A surface crowded with lysines and arginines, with hydrophobic side chains lying among them, poses a double problem: a binder must cover the nonpolar parts while compensating any charge it takes out of water. Here that surface spans helices, strands and loops of a GIY-YIG domain-containing protein from Bacteroidota, and the binder is an antibody Fv. All structures and binding outcomes below are computer predictions, not measurements.

Target sequence: MEFIVYILFSESKNKFYIGYTSNLQERIIRHNQKSKGFTGNVKDWKVVYTQKHETKELAHKRELQIKSWKSRIKIKQLISKED

Starting Fv: VH: EVQLVESGGGLVQPGGSLRLSCAASGFTFSYSAMNWVRQAPGKGLEWVGEIETELNSYTTHYAESVKGRFTISRDDSKNSLYLQMNSLKTEDTAVYYCARPGSPFPSDSDPDANESPWGQGTTVTVSS VL: DIVMTQTPLSLSVTPGQPASISCKSSQSLRDKYFELRVNWVLQKPGQSPQRLIYENSDRDSGVPDRFSGSGSGTDFTLKISRVEAEDVGVYYCMQDEDPPTFGQGTKLEIK

Predicted structure:
């Protein structure tokens, strides 16, 4: 089973969201359909970065690493290196 | 309850050294970068430096005014942040705060990442 | 480094009246993925700093809704719709990109 670390961006809110999942397509649909929570006030979430991992533990560590940057500049640099 | 408690402040002569500590509780310390911020008497807030997490190789960053004189370290097993201050100058006289920078990137795995507590501060006086 | 410049540096307000504090950054970081993230921090007399507003306009838990933040580009504003006695202290804007920088502070007093 493959785990995907992902970054979402909302242009309307100018906000990022970081998560991981084993089913990215389903997860993005759910983010854009939610009516509550951080992502539920926004309907224009788009995926701007993905990174595959072999285990849940590796994906979780990467998610924590990216969140610990606390920097949109570093997020932008990460996204710019990904096609 | 999230708490940050600084200690180790005191009176020291110019050219001296002092080591500050910050004890953290109520959050997963190892997941968070940590800041030192100071406030000279009657003055505003000045960022001193930051240390990143183990996943970012504990990389440190410093304000230009303290580079080469101050060293930030952490011990994740003790939930502790440290500031080693060397070659102290009178302009280093301040209250020193440890602070957790809030993450602007919420997720399901760390719902409290946005909280941004400050400690009560510890006073460093550099005087002849 | 990004310099944050606050105006005014001191403000004396009659209780119940509005107050407004301006913060200007030396750079704009706005692009497709990016906006300068400005926080507002209050230091009440004899207390350590506490954050009120993050991400330009989001209130921290427990902060009254009479506090509001706004702005983009290089111009950011904190407004208090009705000043109360408990609001006295020094207000700092700060940006928290690398490296974090603070404005000079605005002392709010009750007149």
């Amino acid at each position: 089973m493959e785990f995907i670390v992902y970054i979402l961006f909302s242009e309307s809110k100018n906000k990022f969201y970081i998560g991981y999942t084993s089913n990215l397509q389903e997860r993005i649909i759910r983010h854009n359909q939610k009516s509550k929570g951080f992502t539920g006030n926004v309907k224009d979430w788009k995926v701007v970065y993905t990174q595959k991992h072999e285990t849940k533990e590796l994906a979780h560590k990467r998610e924590l690493q990216i969140k610990s940057w606390k920097s949109r500049i570093k997020i932008k640099q990460l996204i710019s290196k990904e096609d | 309850e999230v708490q940050l408690v600084e200690s180790g402040g005191g009176l020291v002569q110019p050219g001296g050294s002092l080591r500050l500590s910050c004890a953290a509780s109520g959050f997963t310390f190892s997941y968070s970068a940590m800041n030192w911020v100071r406030q000279a008497p009657g003055k505003g807030l000045e960022w001193v430096g930051e240390i990143e997490t183990e996943l970012n190789s504990y990389t440190t960053h410093y304000a230009e005014s303290v580079k080469g004189r101050f060293t930030i370290s952490r011990d994740d097993s003790k939930n502790s942040l440290y500031l080693q201050m060397n070659s102290l100058k009178t302009e280093d006289t301040a209250v020193y705060y440890c602070a957790r920078p809030g993450s602007p990137f919420p997720s399901d795995s760390d719902p409290d990442a946005n909280e941004s507590p400050w400690g009560q501060g510890t006073t460093v006086t550099v005087s002849s | 480094d990004i310099v944050m410049t606050q105006t005014p540096l001191s403000l004396s307000v009659t209780p119940g009246q509005p107050a407004s504090i301006s913060c200007k950054s030396s750079q704009s970081l706005r692009d497709k993925y990016f906006e300068l993230r400005v926080n507002w921090v209050l230091q009440k007399p004899g207390q350590s700093p506490q954050r009120l507003i993050y991400e330009n306009s989001d209130r921290d838990s427990g902060v009254p809704d009479r506090f509001s933040g706004s702005g983009s580009g290089t111009d950011f504003t904190l407004k208090i719709s009705r000043v109360e006695a408990e609001d006295v202290g020094v207000y700092y804007c700060m940006q928290d990109e690398d490296p974090p920088t603070f404005g000079q502070g605005t002392k709010l007093e009750i007149k």

Numbering runs sequentially along each chain, not by an antibody scheme. Binder residues are marked heavy or light, and unmarked residues are the target's. Each variant is made from and compared with the incumbent, the best design so far.

The first change is heavy D108->E, in CDR-H3, where the aspartate forms a salt bridge with target R27. It may leave the binder about as potent as the starting design, which remains the incumbent. Glutamate keeps the bridge, and its backbone hydrogen-bonds to Y17, so a longer acid appears to fit.

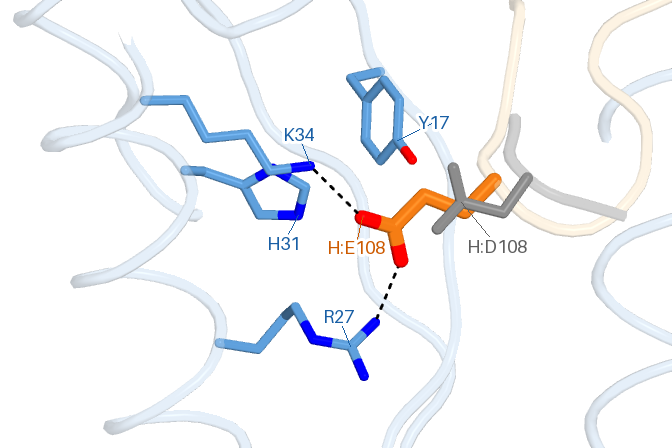
Heavy D108->E near target Y17, R27 and K34, with the old side chain gray, the new one orange and target residues blue. In every panel, a dashed line is a polar contact in that particular model; the text goes by what most predictions agree on, which may be fewer bonds.

Light E35->R reverses the charge of a CDR-L1 residue that only grazes target N14 and R72. Its predicted influence on binding is neutral, and it is not kept. Arginine lies against N14 and hydrogen-bonds to the K13 backbone, but repulsion from nearby K15 may offset that gain. Heavy-chain contacts also come and go.

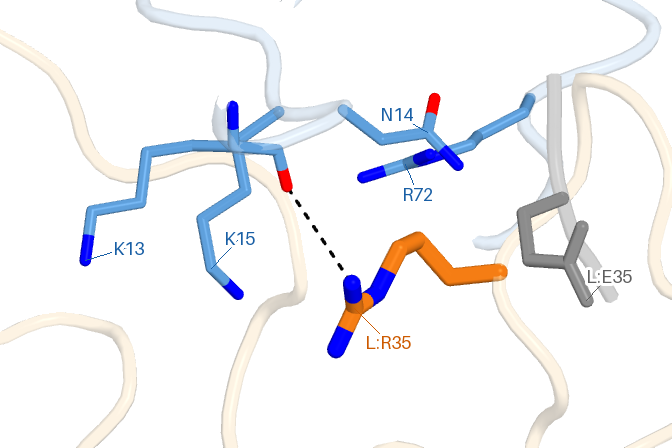
Light E35->R with target K13, N14, K15 and R72.

Heavy P106->Y replaces a CDR-H3 proline resting on target F38. The computed effect on binding is positive, and this variant becomes the incumbent. Tyrosine meets K15, while its backbone hydrogen-bonds to the backbones of F16 and I18. Proline has no amide hydrogen to donate, so replacing it probably helps the loop pair with this target strand.

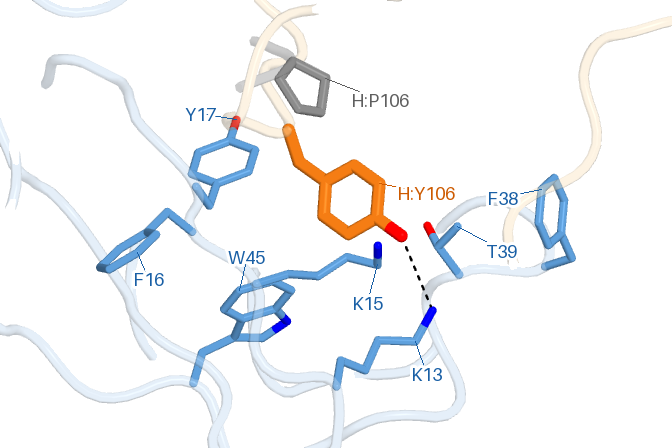
Heavy P106->Y with target K15, F16, Y17 and F38.

Heavy P104->F changes another proline in that loop, one touching target W69, K70 and I75. Binding is likely to be better, and the change is carried forward. The ring additionally reaches S71 and R72, and the heavy G102 backbone gains a hydrogen bond to K70. The broader packing seems to outweigh the loss of other polar contacts with K70, including salt bridges from heavy E50 and light D98.

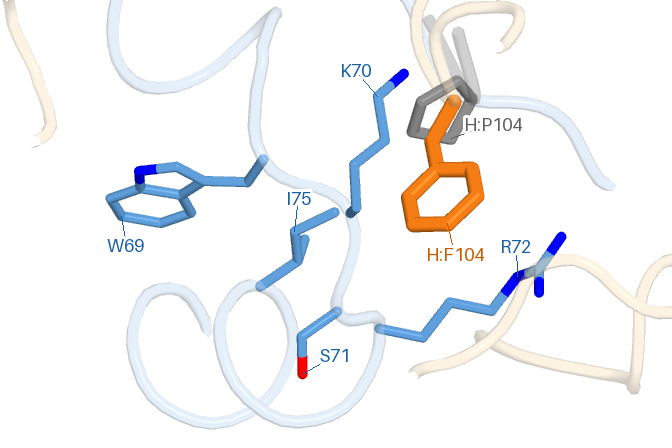
Heavy P104->F with target W69, K70, S71, R72 and I75.

Heavy S107->M alters a CDR-H3 serine that sits against target K67 and hydrogen-bonds to it. This is predicted to render the binder far less potent, so the incumbent stands. The variant cannot be placed reliably on the target, leaving its contacts unknown. Methionine lacks the hydroxyl and may also be too long for the space.

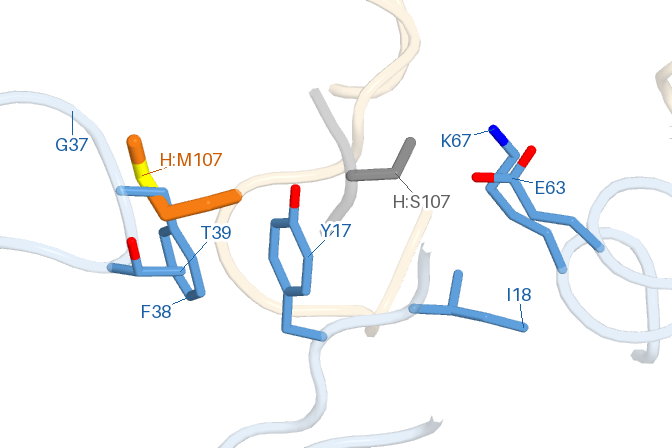
Heavy S107->M, laid onto the incumbent's pose, with target I18, F38, E63 and K67.

Light R37->Y exchanges a CDR-L1 arginine that now only brushes target R72. In the model it disfavors binding and is dropped. Tyrosine presses against R72 and hydrogen-bonds to the N14 backbone. These apparently useful contacts do not explain the decline.

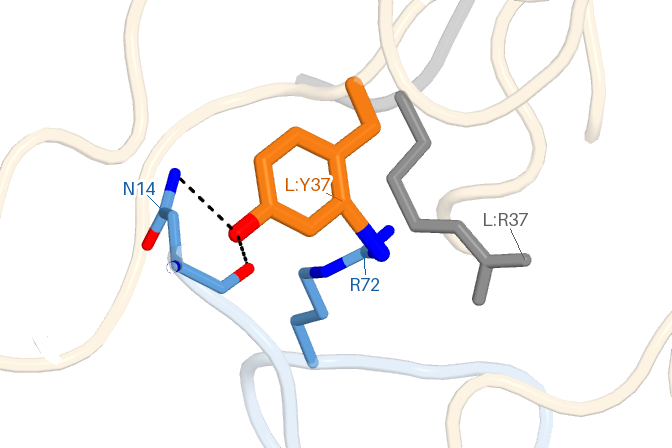
Light R37->Y with target N14 and R72.

Light Y33->V shrinks a CDR-L1 side chain covering target F9, F16 and V48. The predicted effect is neutral, and tyrosine stays. Valine still touches both phenylalanines, and light F34 picks up I79, although the salt bridge from light E55 to K15 goes. A smaller nonpolar group seems sufficient for this patch.

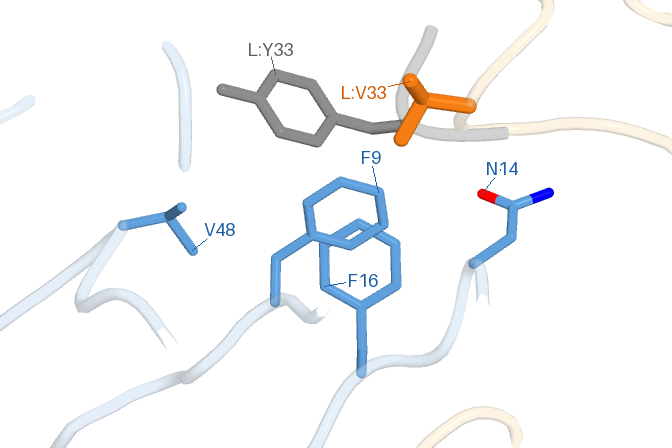
Light Y33->V with target F9, F16 and V48.

Heavy Y106->P restores the proline where tyrosine contacts target K15 and F38 and pairs with the F16 and I18 backbones. Binding is likely to be much poorer, and the incumbent holds. Proline merely skims F16 and Y17, and hydrogen bonds from heavy G102 to K70 and heavy S109 to K67 disappear. The strand pairing may therefore steady the rest of the loop.

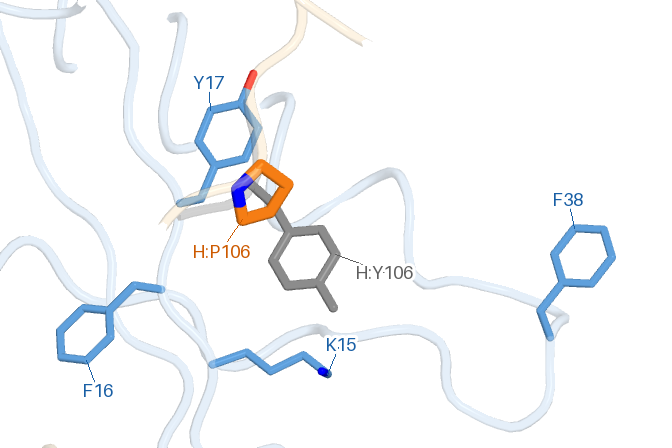
Heavy Y106->P with target K15, F16, Y17 and F38.

Light E35->H revisits the glutamate at the fringe of target N14 and R72. It is expected to make the binder more potent, and it joins the incumbent. Histidine settles against N14. Arginine reached that residue too, without benefit, so histidine's advantage may lie in making the contact while staying mostly uncharged near K15.

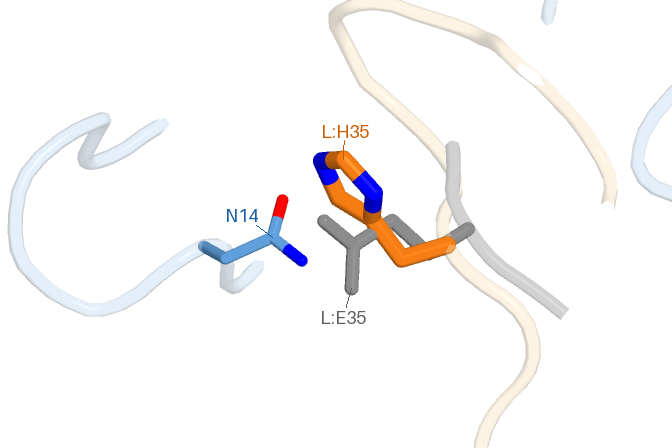
Light E35->H with target N14.

Light Y33->R puts a charge where tyrosine now lies over target F9, F16 and I79. It is predicted to disfavor binding and is set aside. Arginine keeps F9 and forms a salt bridge with D83, but leaves F16 and I79, while heavy D108 loses its bridge to R27. Since valine was tolerated, nonpolar cover probably matters more here than a new ion pair.

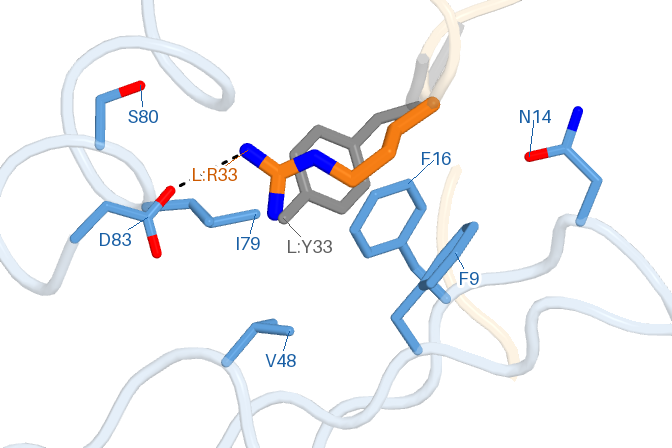
Light Y33->R with target F9, F16, I79 and D83.

Heavy Y106->P is now made on the histidine-bearing incumbent, whose tyrosine adds a hydrogen bond with target K15 to its packing and strand pairing. The computed effect is strongly negative, and tyrosine is retained. Proline touches only F38, and heavy S107 loses contacts with I18, E63 and K67. Again, the damage appears to spread along the loop.

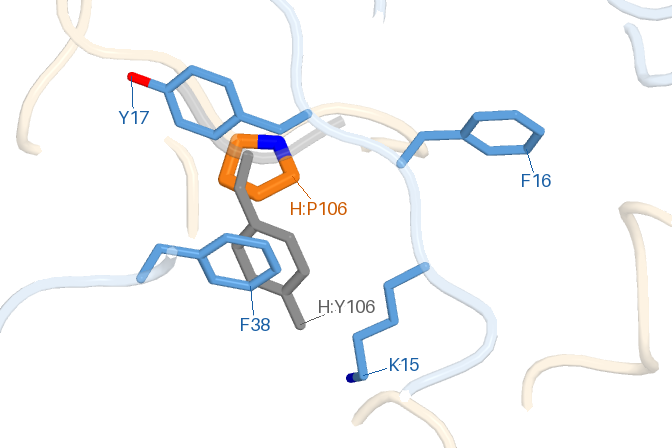
Heavy Y106->P beside target K15, F16, Y17 and F38.

Heavy F105->Y adds a hydroxyl to a CDR-H3 ring surrounded by target I7, F16, I18, I66, K67 and I75. Binding is likely to be far poorer, and the variant is discarded. Tyrosine retains F16, I18 and K67 but loses the other isoleucines. This largely hydrophobic pocket probably offers the hydroxyl too little room, or no replacement for the water it must shed.

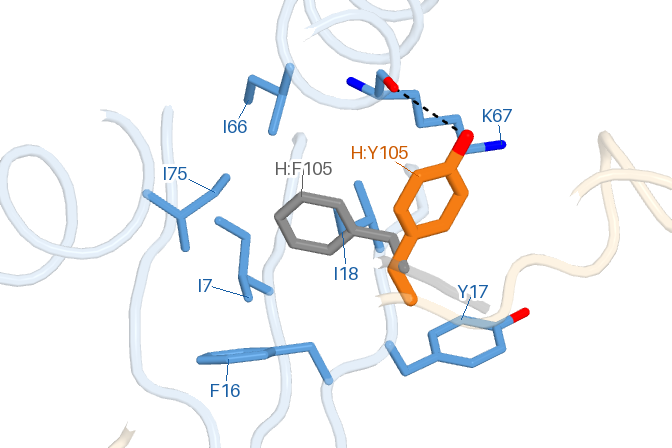
Heavy F105->Y with target I7, F16, I18, I66, K67 and I75.

Heavy S107->A removes the hydroxyl from a serine now hydrogen-bonded to target E63, K67 and the I18 backbone. It may render the binder less potent in the model, so serine stays. Alanine makes only glancing contacts, and a new salt bridge from heavy D110 to K67 does not make up the difference. With both alanine and methionine faring worse, the position seems to need a small hydrogen-bonding group.

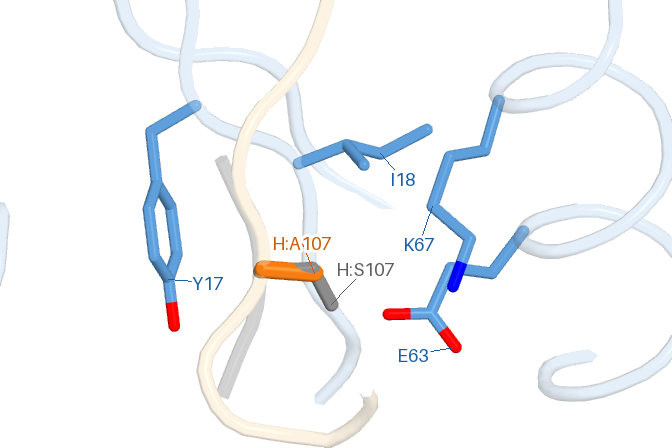
Heavy S107->A with target Y17, I18, E63 and K67.

Light D31->Q neutralizes a CDR-L1 aspartate that lies against target K76 in a salt bridge. The change disfavors modelled binding and is not adopted. Glutamine hydrogen-bonds to K76, but a neutral amide is presumably a weaker partner for this lysine than a carboxylate.

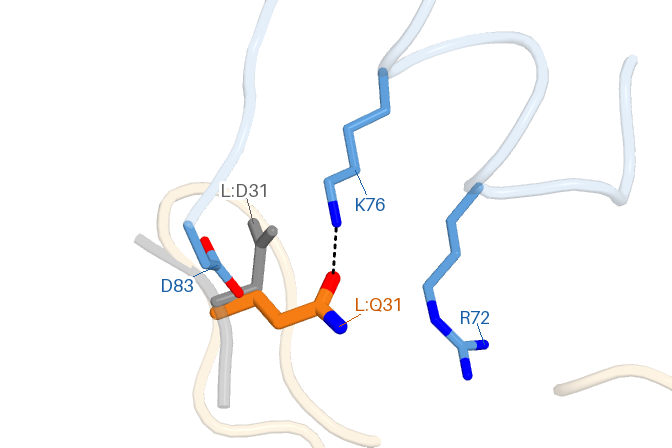
Light D31->Q with target R72, K76 and D83.

Heavy F104->Y adds a hydroxyl to the ring lying along target K70, R72 and I75. The predicted effect is neutral, leaving the incumbent in place. Tyrosine keeps the same partners, though some contacts elsewhere lapse. Flexible side chains with polar tips probably accommodate a hydroxyl more easily than the pocket around heavy F105 does.

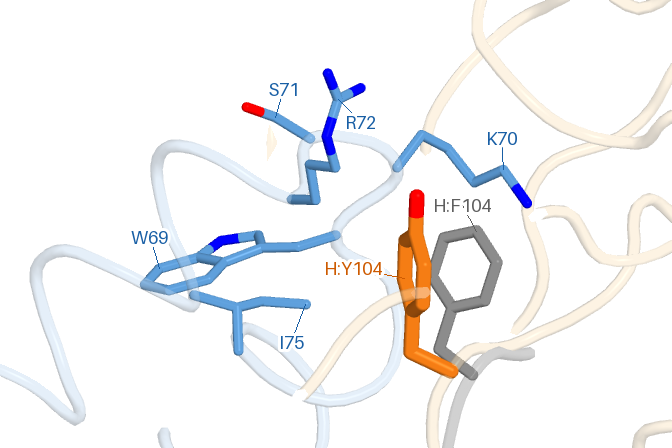
Heavy F104->Y with target K70, R72 and I75.

Light D58->N takes the charge from a CDR-L2 aspartate paired with target K15. Binding is likely to be comparable, and the incumbent is unchanged. Asparagine finds no lasting contact, and heavy S107 loses some contacts while gaining packing against I18. This salt bridge seems dispensable, unlike the one to K76.

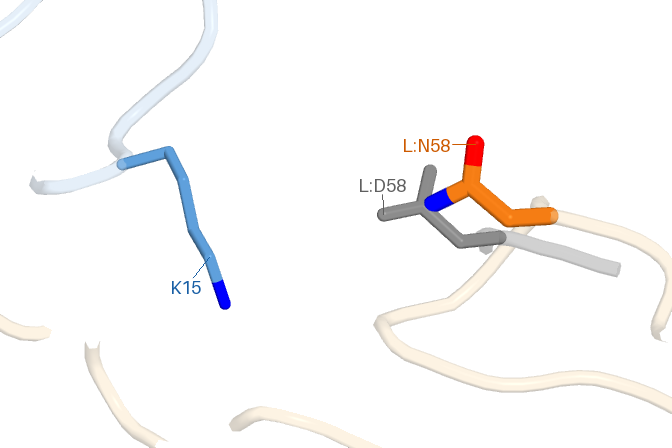
Light D58->N with target K15.

Heavy D108->W replaces an aspartate that by now bridges to both target R27 and K34, besides touching and hydrogen-bonding to Y17. It is predicted to make the binder less potent and is rejected. Tryptophan keeps the backbone hydrogen bond to Y17 and leans on K34, which probably cannot repay the lost salt bridges.

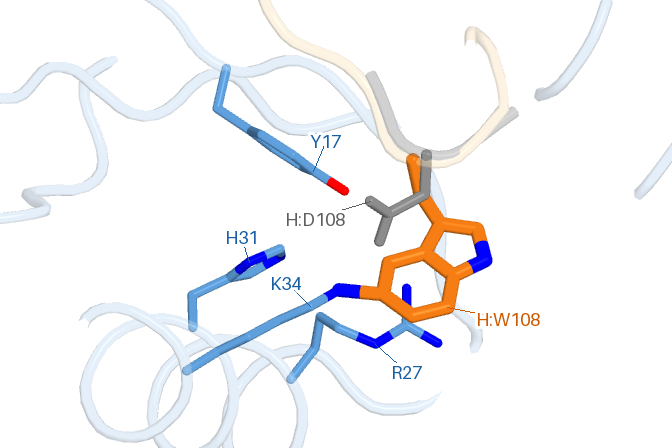
Heavy D108->W with target Y17, R27, H31 and K34.

Heavy D108->L puts an aliphatic side chain at the same junction of target Y17, R27 and K34. It strongly disfavors predicted binding, and aspartate remains. Leucine holds on to Y17 but forms no salt bridge, and heavy S107 loses its hydrogen bonds to I18 and E63, which may explain the steeper fall than with tryptophan. Glutamate's earlier tolerance points to charge as the important feature.

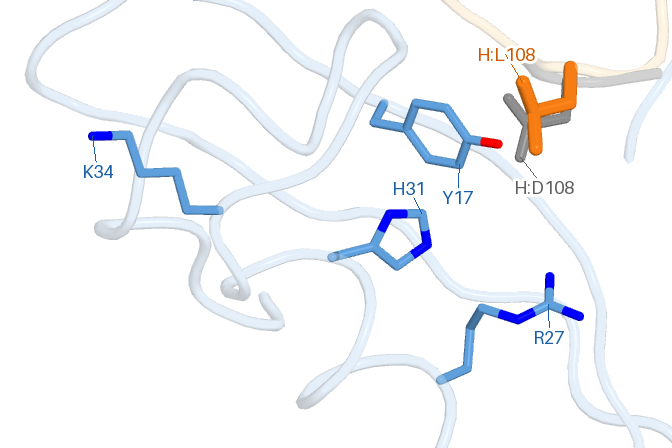
Heavy D108->L with target Y17, R27, H31 and K34.

The best design overall carries heavy P104->F/P106->Y and light E35->H. It is predicted to bind far better than the starting Fv, with a confidently modelled interface.

Final Fv: VH: EVQLVESGGGLVQPGGSLRLSCAASGFTFSYSAMNWVRQAPGKGLEWVGEIETELNSYTTHYAESVKGRFTISRDDSKNSLYLQMNSLKTEDTAVYYCARPGSFFYSDSDPDANESPWGQGTTVTVSS VL: DIVMTQTPLSLSVTPGQPASISCKSSQSLRDKYFHLRVNWVLQKPGQSPQRLIYENSDRDSGVPDRFSGSGSGTDFTLKISRVEAEDVGVYYCMQDEDPPTFGQGTKLEIK

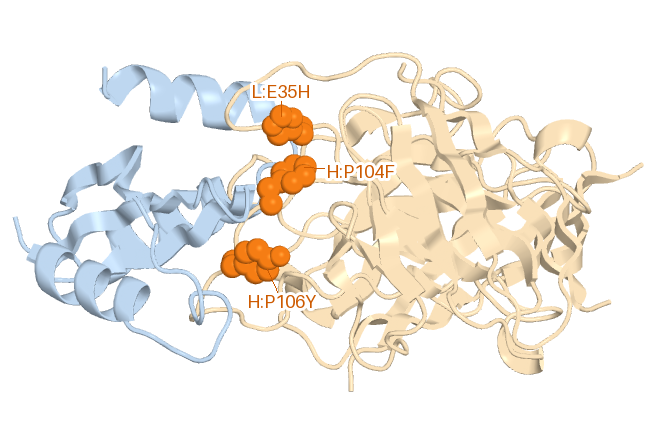
The final complex, with the target pale blue, the binder pale orange and side chains that differ from the start as orange spheres.

Against this target, the predictions favor an interface carried by CDR-H3. They prefer an aromatic ring at heavy 104, either phenylalanine or tyrosine, and phenylalanine at heavy 105 in the isoleucine-rich pocket. Heavy 106 does best with a backbone able to pair with F16 and I18, as tyrosine's can, though the ring's own contribution is not isolated. A small hydroxyl-bearing residue suits heavy 107, and an acid suits heavy 108, facing R27 and K34. On the light chain, they favor an acid at light 31 for K76, nonpolar cover at light 33 over F9 and F16, and histidine at light 35 beside N14, while the charge at light 58 appears optional.

The predictions weigh most heavily against tyrosine at heavy 105, proline at heavy 106, methionine at heavy 107 and leucine at heavy 108. They also discourage alanine at heavy 107, tryptophan at heavy 108, glutamine at light 31, arginine at light 33 and tyrosine at light 37.